Minibinder design against a Nocardioides IrrE N-terminal-like domain

The starting design was a 75-residue minibinder with three helices and a short strand, which lay along a strand of its target, an IrrE N-terminal-like domain-containing protein from Nocardioides. Nothing here was made or assayed, so every structure and binding effect is a prediction.

Target sequence: MREPVRSNHHPWRRFGQLTDWSLRWAELPEGVMGVTCHRSRTVTLAVGMSQAERRCTIAHETEHILRGPVDRAAAAREERIIDRTVAGLLLPRGGEVVDALVSARGHLETAADGLWVDDYLLQVRLATLNASDQLDAARRLAGVLI

Starting binder sequence: MTEEDKEIIEEMSIRNKDGKPYAWPEDKELFEKIVKILKKLKGKISAKEMDAFLSDEENDKRFLELKEKLKKELE

Computed backbone of the complex, before any changes:
């Protein structure tokens, strides 16, 4: 069994430095993993998430806290920025991401489990790989998937 | 929907599982449902207390214990 790849980044300790903020859990609507409310300075996490999902979600919500609220018109752009930022923080070495994906024979969920991130965040990171790593992934996966 | 609820929504961000951003007012029903849930919640844990429980894999087991404790004590 492959051990999870851990970065030097520790999302829970980072959140812990935000001493004005609090954490809660709730059953949230389907698909909703976390909510940041700046007005009350609380983060609410969905119950029932995996360890990797919780880790990714608290990292994401911490970025919302650090960046502050934005107008609704900018919200979608802000989410994209935060997604890319968190993906880089949790998966800083693109070569290791490629290795994990190749070892998983291109199965995204398996690779994400090995990298200790959720599927969506892995997809974000793969879209931001440099050209060298993208070509490496494409070449090595063609040998496995065919 | 109250003016207070609108103020909450203006400063609220939602993370979903597949990364699809939710937009106000297009996803109005989702936002209103979340606000209703948040207003019913009792109890919370400070970020500092959480850090003590979630520093590594061993502490992840304690995350579930902390969740149950807070749910039980503050409902």
């Amino acid at each position: 069994m492959r051990e999870p790849v851990r970065s030097n980044h520790h999302p829970w300790r980072r959140f812990g430095q935000l001493t004005d903020w609090s954490l809660r859990w709730a059953e949230l609507p389907e698909g909703v993993m976390g909510v940041t409310c700046h007005r009350s300075r609380t983060v609410t996490l969905a119950v029932g998430m995996s360890q990797a999902e919780r880790r990714c979600t608290i990292a994401h919500e911490t970025e919302h806290i650090l960046r502050g609220p934005v107008d609704r018109a900018a919200a979608a752009r802000e989410e994209r920025i935060i997604d890319r930022t968190v993906a880089g923080l949790l998966l800083p070495r693109g070569g290791e991401v490629v290795d994990a994906l190749v070892s998983a024979r291109g199965h995204l969920e398996t690779a994400a489990d090995g990298l200790w991130v959720d599927d969506y965040l892995l997809q974000v990171r793969l879209a931001t790989l440099n050209a060298s790593d993208q070509l490496d992934a494409a070449r090595r996966l063609a040998g496995v998937l065919i | 929907m109250t003016e207070e609820d609108k103020e909450i929504i203006e400063e609220m961000s939602i993370r979903n599982k597949d990364g699809k951003p939710y937009a106000w007012p297009e996803d109005k029903e989702l936002f209103e449902k979340i606000v209703k849930i948040l207003k019913k919640l009792k109890g919370k844990i400070s970020a500092k207390e959480m850090d003590a429980f979630l520093s590594d894999e061993e502490n992840d087991k304690r995350f579930l214990e902390l969740k149950e404790k807070l749910k039980k004590e503050l409902e």

Binder Glu11, Ser13, Arg15 and Lys17 made backbone hydrogen bonds along the target from His38 to Gly31. The binder's second helix covered target Pro29, Val32 and Val35, the following loop paired with target Leu23 and Trp21, and the third helix rested against target Trp25 and Arg54. Each candidate carried substitutions in the binder and was compared with the baseline, the best design up to that point.

K17E+K33T was expected to hurt badly. Binder Lys17 had formed a salt bridge with target Glu53, and binder Lys33 had leaned on target Pro29. The candidate could not be placed reliably on the target. Charge repulsion and lost packing were both possible causes, and the starting design stayed as the baseline.

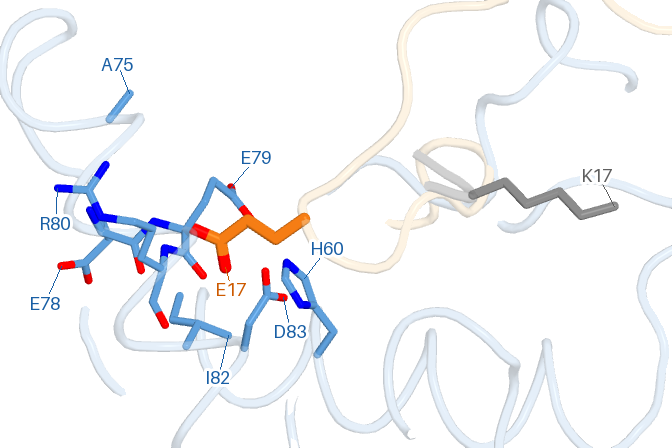
K17E overlaid on the earlier pose near target His60, Glu78, Glu79 and Asp83, with the old side chain gray, the new one orange and target residues blue. Only one of the repeated predictions is pictured each time, with dashes for its possible hydrogen bonds; the description keeps to bonds found in a majority of the models.

I8D+G19F also brought a large predicted loss. Binder Ile8 had only grazed target Cys37 and Arg39, as had binder Gly19 with target Tyr120. No dependable pose emerged, which such faint contacts did not explain. Replacing a loop glycine or a hydrophobic helix residue may have disturbed the binder's own fold.

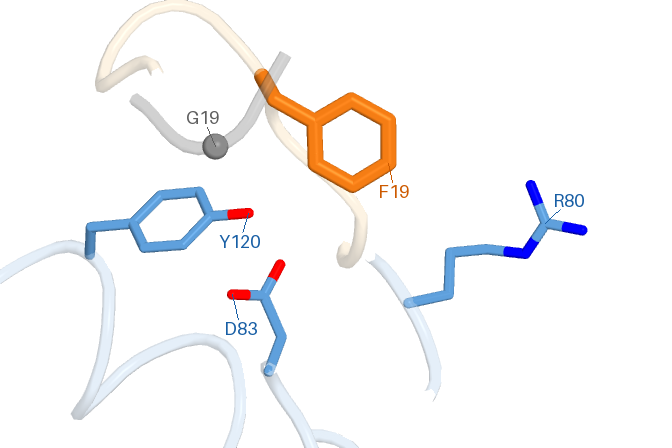
G19F with target Arg80, Asp83 and Tyr120.

K44E was expected to help, and it became the baseline. Binder Lys44, in the long loop, had lain against target Ser22 and Arg24. Glutamate kept that packing and added a hydrogen bond to Ser22, and its negative charge probably suited the neighboring arginine better. The gain came even though binder Lys17 lost its salt bridge to target Glu53.

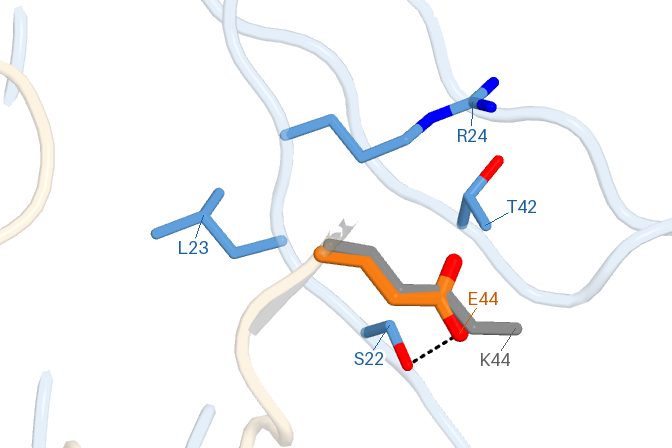
K44E with target Ser22, Leu23, Arg24 and Thr42.

E11L was predicted to hurt severely. Binder Glu11, at the end of the first helix, had paired backbones with target His38, packed against it and hydrogen-bonded to the backbone of target Arg39. Leucine has no polar side chain to offer, but with no trustworthy pose for this candidate, the cause remained uncertain.

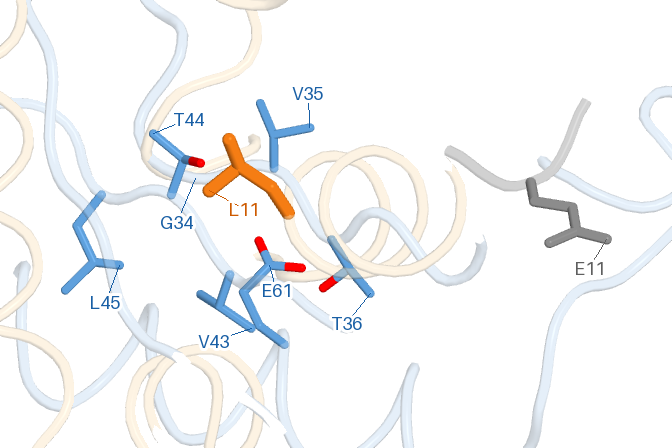
E11L overlaid on the earlier pose, with target Val35, Thr36, Thr44 and Glu61.

D18N made no appreciable predicted difference and was not kept. Either residue at this loop position only brushed target Tyr120, so removing the charge probably changed little. Binder Lys17 regained its salt bridge to target Glu53 without evident benefit.

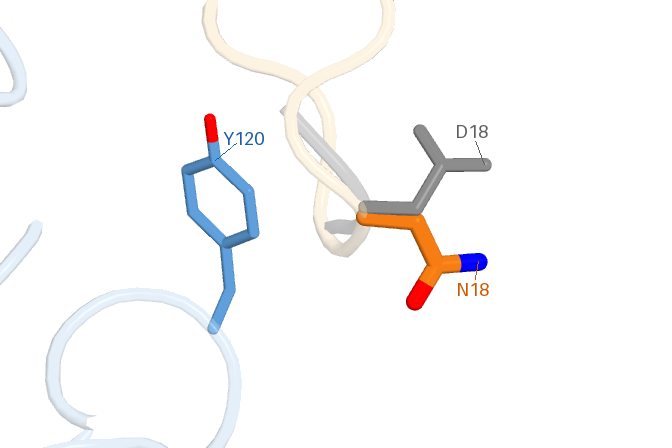
D18N beside target Tyr120.

For E11Y+N16F, predicted binding stayed about level. Binder Tyr11 gave up glutamate's hydrogen bonds but packed against target His38, Pro69 and Val70, while binder Phe16 turned a glancing contact into packing on target Gly31 and Val32. Binder Pro21, however, left target Ala76 and Glu79. Gains and losses may have cancelled, and the baseline stood.

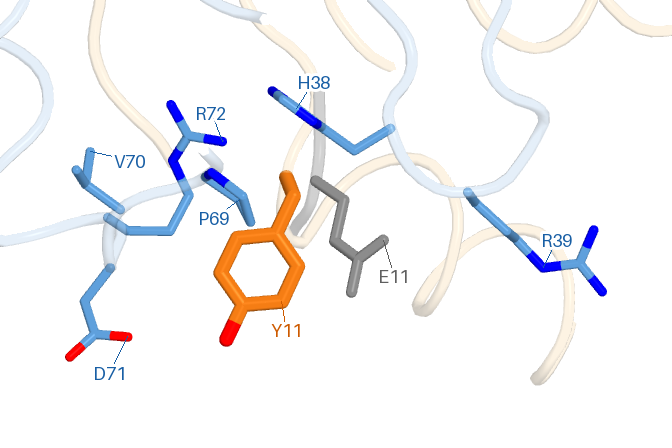
E11Y with target His38, Arg39, Pro69, Val70 and Arg72.

S13D was expected neither to help nor to hurt, and was set aside. In the binder's strand, aspartate preserved serine's bonds to target Thr36 and His64, adding a hydrogen bond to target His38 and a salt bridge to target Arg72. It also sat near target Glu79, and binder Phe31 lost contact with Arg72, which plausibly offset the new attraction.

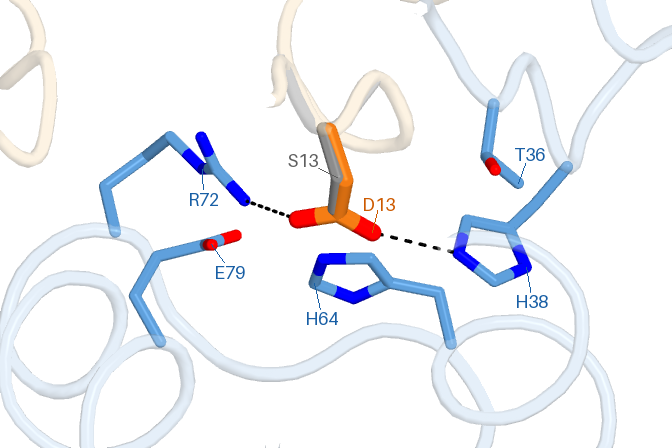
S13D with target Thr36, His38, His64, Arg72 and Glu79.

K17E+Y22R was expected to hurt heavily. Binder Lys17 had held target Gly31 and Met33, and binder Tyr22 had covered target Val32; the candidate had no reliable bound position. This second loss involving K17E suggested that an acid was unwelcome there, although arginine could also have been a poor replacement for a ring against valine.

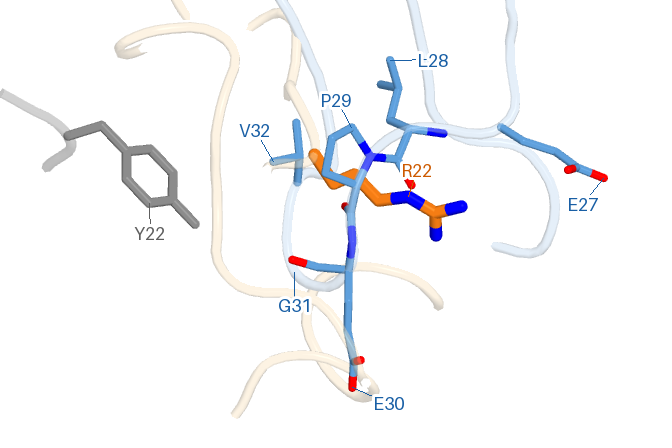
Y22R overlaid on the earlier pose, with the target stretch from Glu27 to Val32.

With I14K+L41R, the prediction was again far worse. Binder Ile14 had packed against target Val32, and binder Leu41 against target Arg24 and Ala26. No convincing complex was obtained. The pair put one positive charge at a hydrophobic contact and another beside an arginine, and either could have been responsible.

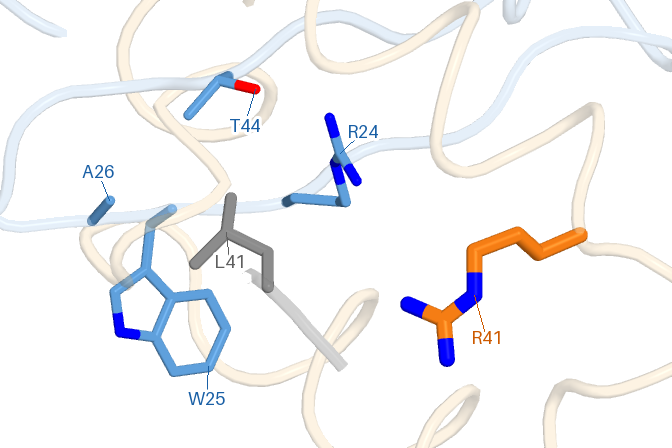
L41R overlaid on the earlier pose, with target Arg24, Trp25, Ala26 and Thr44.

L38V+S46F was expected to hurt. In the second helix, binder Val38 traded leucine's contact with target Thr44 for packing on target Cys37 and a backbone hydrogen bond to target Arg24. Binder Phe46, like the serine before it, scarcely met the target. Nearby, binder Glu44 lost its hold on target Ser22, a possible source of the loss that could not be assigned to either substitution.

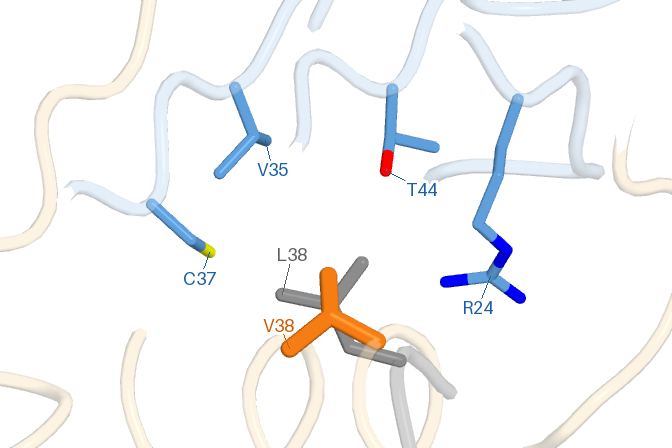
L38V with target Arg24, Val35, Cys37 and Thr44.

K67V likewise weakened predicted binding. Valine in the third helix still touched target Trp25, as lysine had, but binder Asp56 lost its salt bridge to target Arg55 and binder Leu54 its backbone bond to target His10. A branched residue that favors helices less may have shifted this part of the binder.

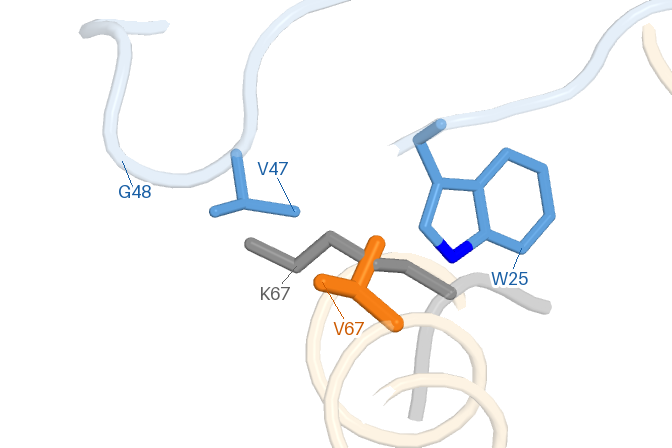
K67V with target Trp25, Val47 and Gly48.

E11L+A52P was expected to help and was carried forward with K44E. Binder Leu11 kept the backbone pairing with target His38 and packed against target Arg39 and Pro69, while binder Glu4 gained a salt bridge to Arg39. Binder Pro52 packed on target Arg13 and made a backbone hydrogen bond to it, where alanine had made no lasting contact. Since E11L alone had fared so badly on the same baseline, adding proline made the difference, perhaps by stiffening the loop. A52P was never tried alone.

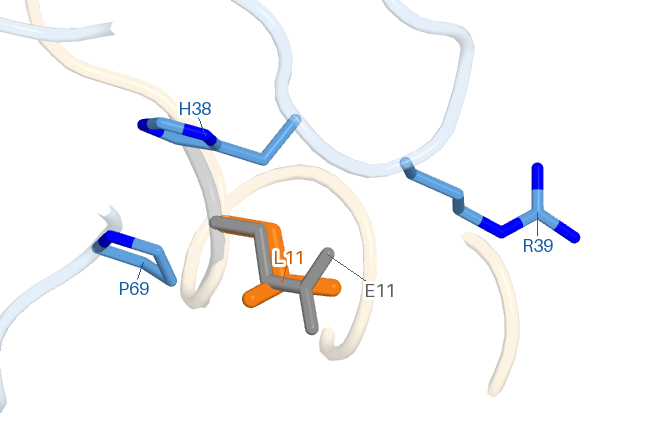
E11L with target His38, Arg39 and Pro69.

A47I was predicted to hurt a great deal. Binder Ala47 had fitted against target Phe15 and Trp21 and paired backbones with Trp21. Isoleucine kept only the Phe15 contact, and binder Lys48 and Met50 came away from target Thr19 and Gly16. The larger side chain probably pushed the loop off the surface.

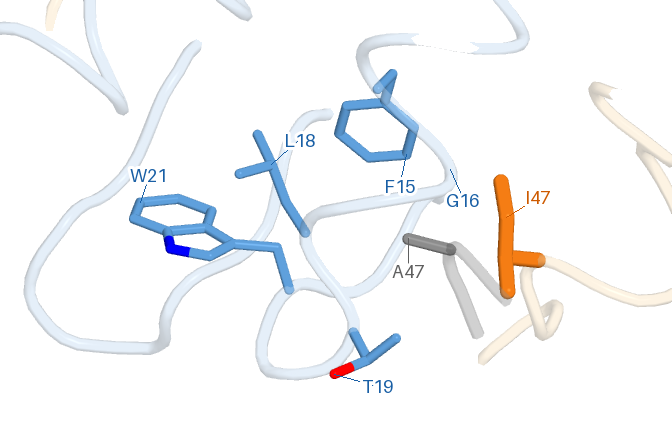
A47I with target Phe15, Gly16, Leu18, Thr19 and Trp21.

E57K was expected to help, and it joined the baseline. Early in the third helix, lysine packed against target Trp116 as glutamate had. Binder Asp60 gained a hydrogen bond to target Gln51 and binder Phe63 gained packing on target Trp25, though the preceding loop lost some packing. A positive charge may have suited the tryptophan ring or steadied this acidic stretch of helix.

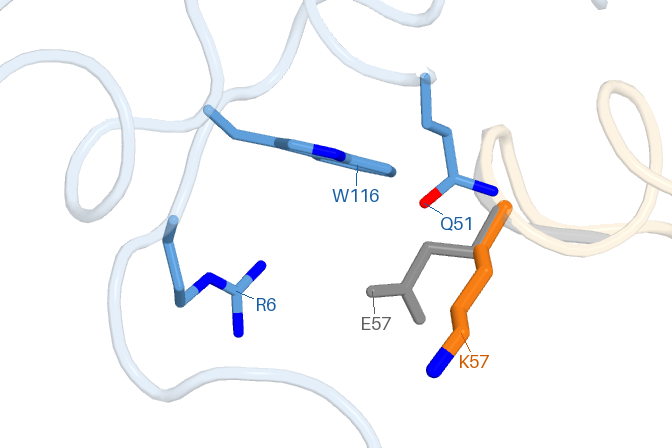
E57K with target Arg6, Gln51 and Trp116.

I14V+L41A left the prediction essentially unchanged and was not adopted. Binder Val14 still packed against target Val32, so the smaller hydrophobic residue appeared sufficient. Binder Ala41 gave up leucine's packing on target Arg24 and Ala26 but made a backbone hydrogen bond to Arg24.

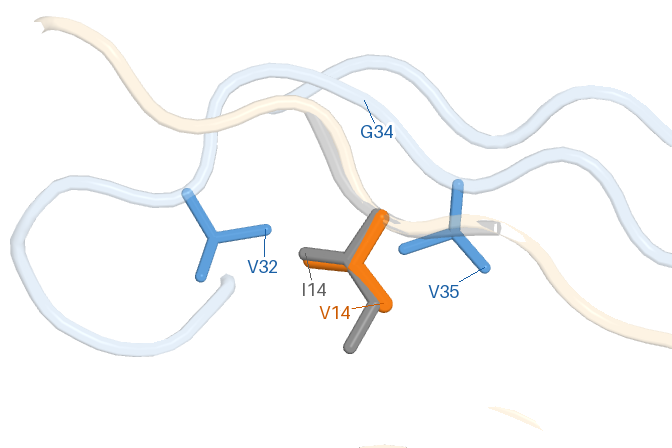
I14V with target Val32, Gly34 and Val35.

E10Q+L41E was also expected to have little effect, so the baseline held. Binder Gln10 packed against target Arg72, which glutamate had only skimmed. Binder Glu41 kept the contact with target Ala26 and made a backbone hydrogen bond to target Arg24, but its charge formed no salt bridge there.

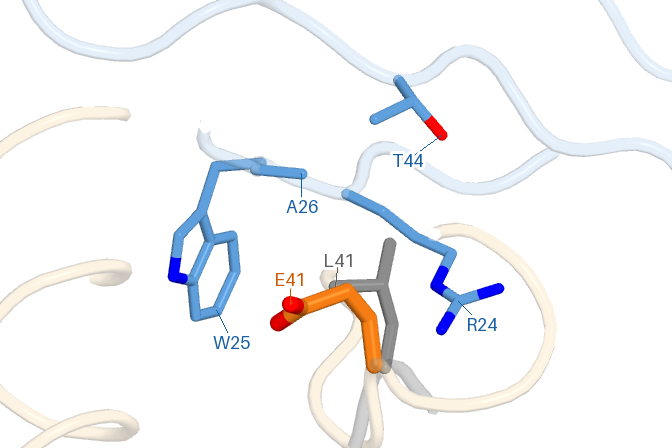
L41E with target Arg24, Trp25, Ala26 and Thr44.

D51S was predicted to be neutral and was dropped. Both aspartate and serine at this loop position made only marginal contact with target Arg13, so there was apparently little to gain or lose.

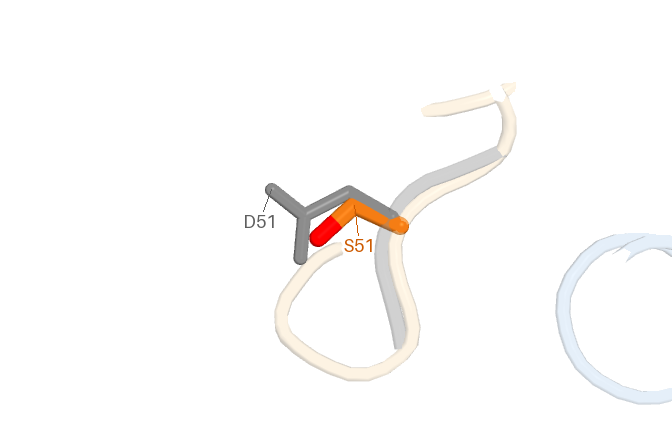
D51S, with no target residue near enough to be drawn.

L41A alone made no real difference to predicted binding and was not retained. Alanine hardly reached target Arg24, so leucine's packing on that residue and target Ala26 seemed dispensable. This also implied that I14V had been roughly neutral in the earlier pair.

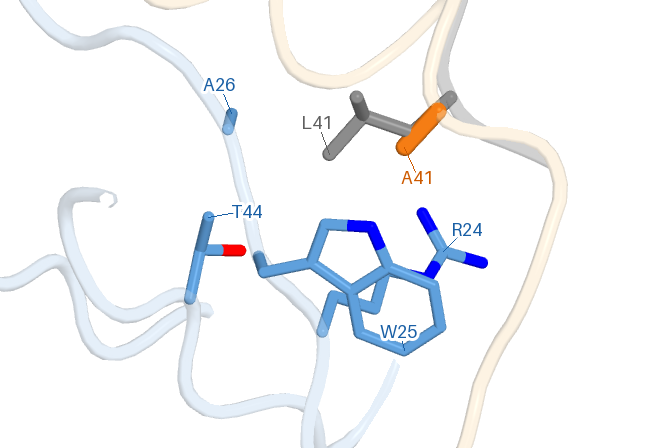
L41A with target Arg24, Trp25, Ala26 and Thr44.

The best design overall carried E11L+K44E+A52P+E57K. It was expected to bind far better than the starting design, and its interface was modelled with confidence.

Final binder sequence: MTEEDKEIIELMSIRNKDGKPYAWPEDKELFEKIVKILKKLKGEISAKEMDPFLSDKENDKRFLELKEKLKKELE

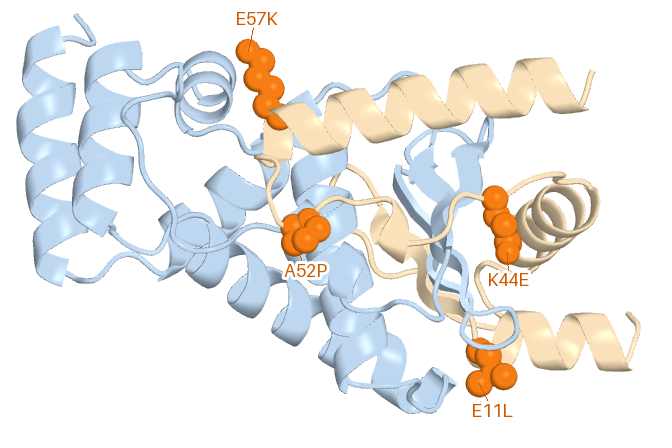
The whole final complex, with the target pale blue, the binder pale orange and side chains that differ from the start as orange spheres.

The predictions favored a binder that paired backbones with the target in two places: binder positions 11 to 17 along target His38 to Gly31, and binder Ile45 and Ala47 along target Leu23 and Trp21. Binder Arg15 reached target Thr57 and Asp118, Ile34 and Ile37 covered the surface around target Pro29, and Asp56, Asp60 and Phe63 engaged target Arg55, Arg54, Trp12 and Trp25. These side chains were never varied, so their importance rested on the modelled contacts alone.

Among the binder positions explored, the predictions favored glutamate at 44 beside target Ser22 and Arg24, a small residue at 47, and lysine at 57 and 67 against target tryptophans. Leucine at 11 was favored only together with proline at 52. Position 14 accepted either isoleucine or valine, while 13, 18, 41 and 51 tolerated some change without benefit. The clearest things to avoid were added bulk at 47, valine at 67 and Leu11 without Pro52. An acid at 17, positive charges at 14 and 41, and the other substitutions in the losing pairs also warranted caution, though none was tried alone.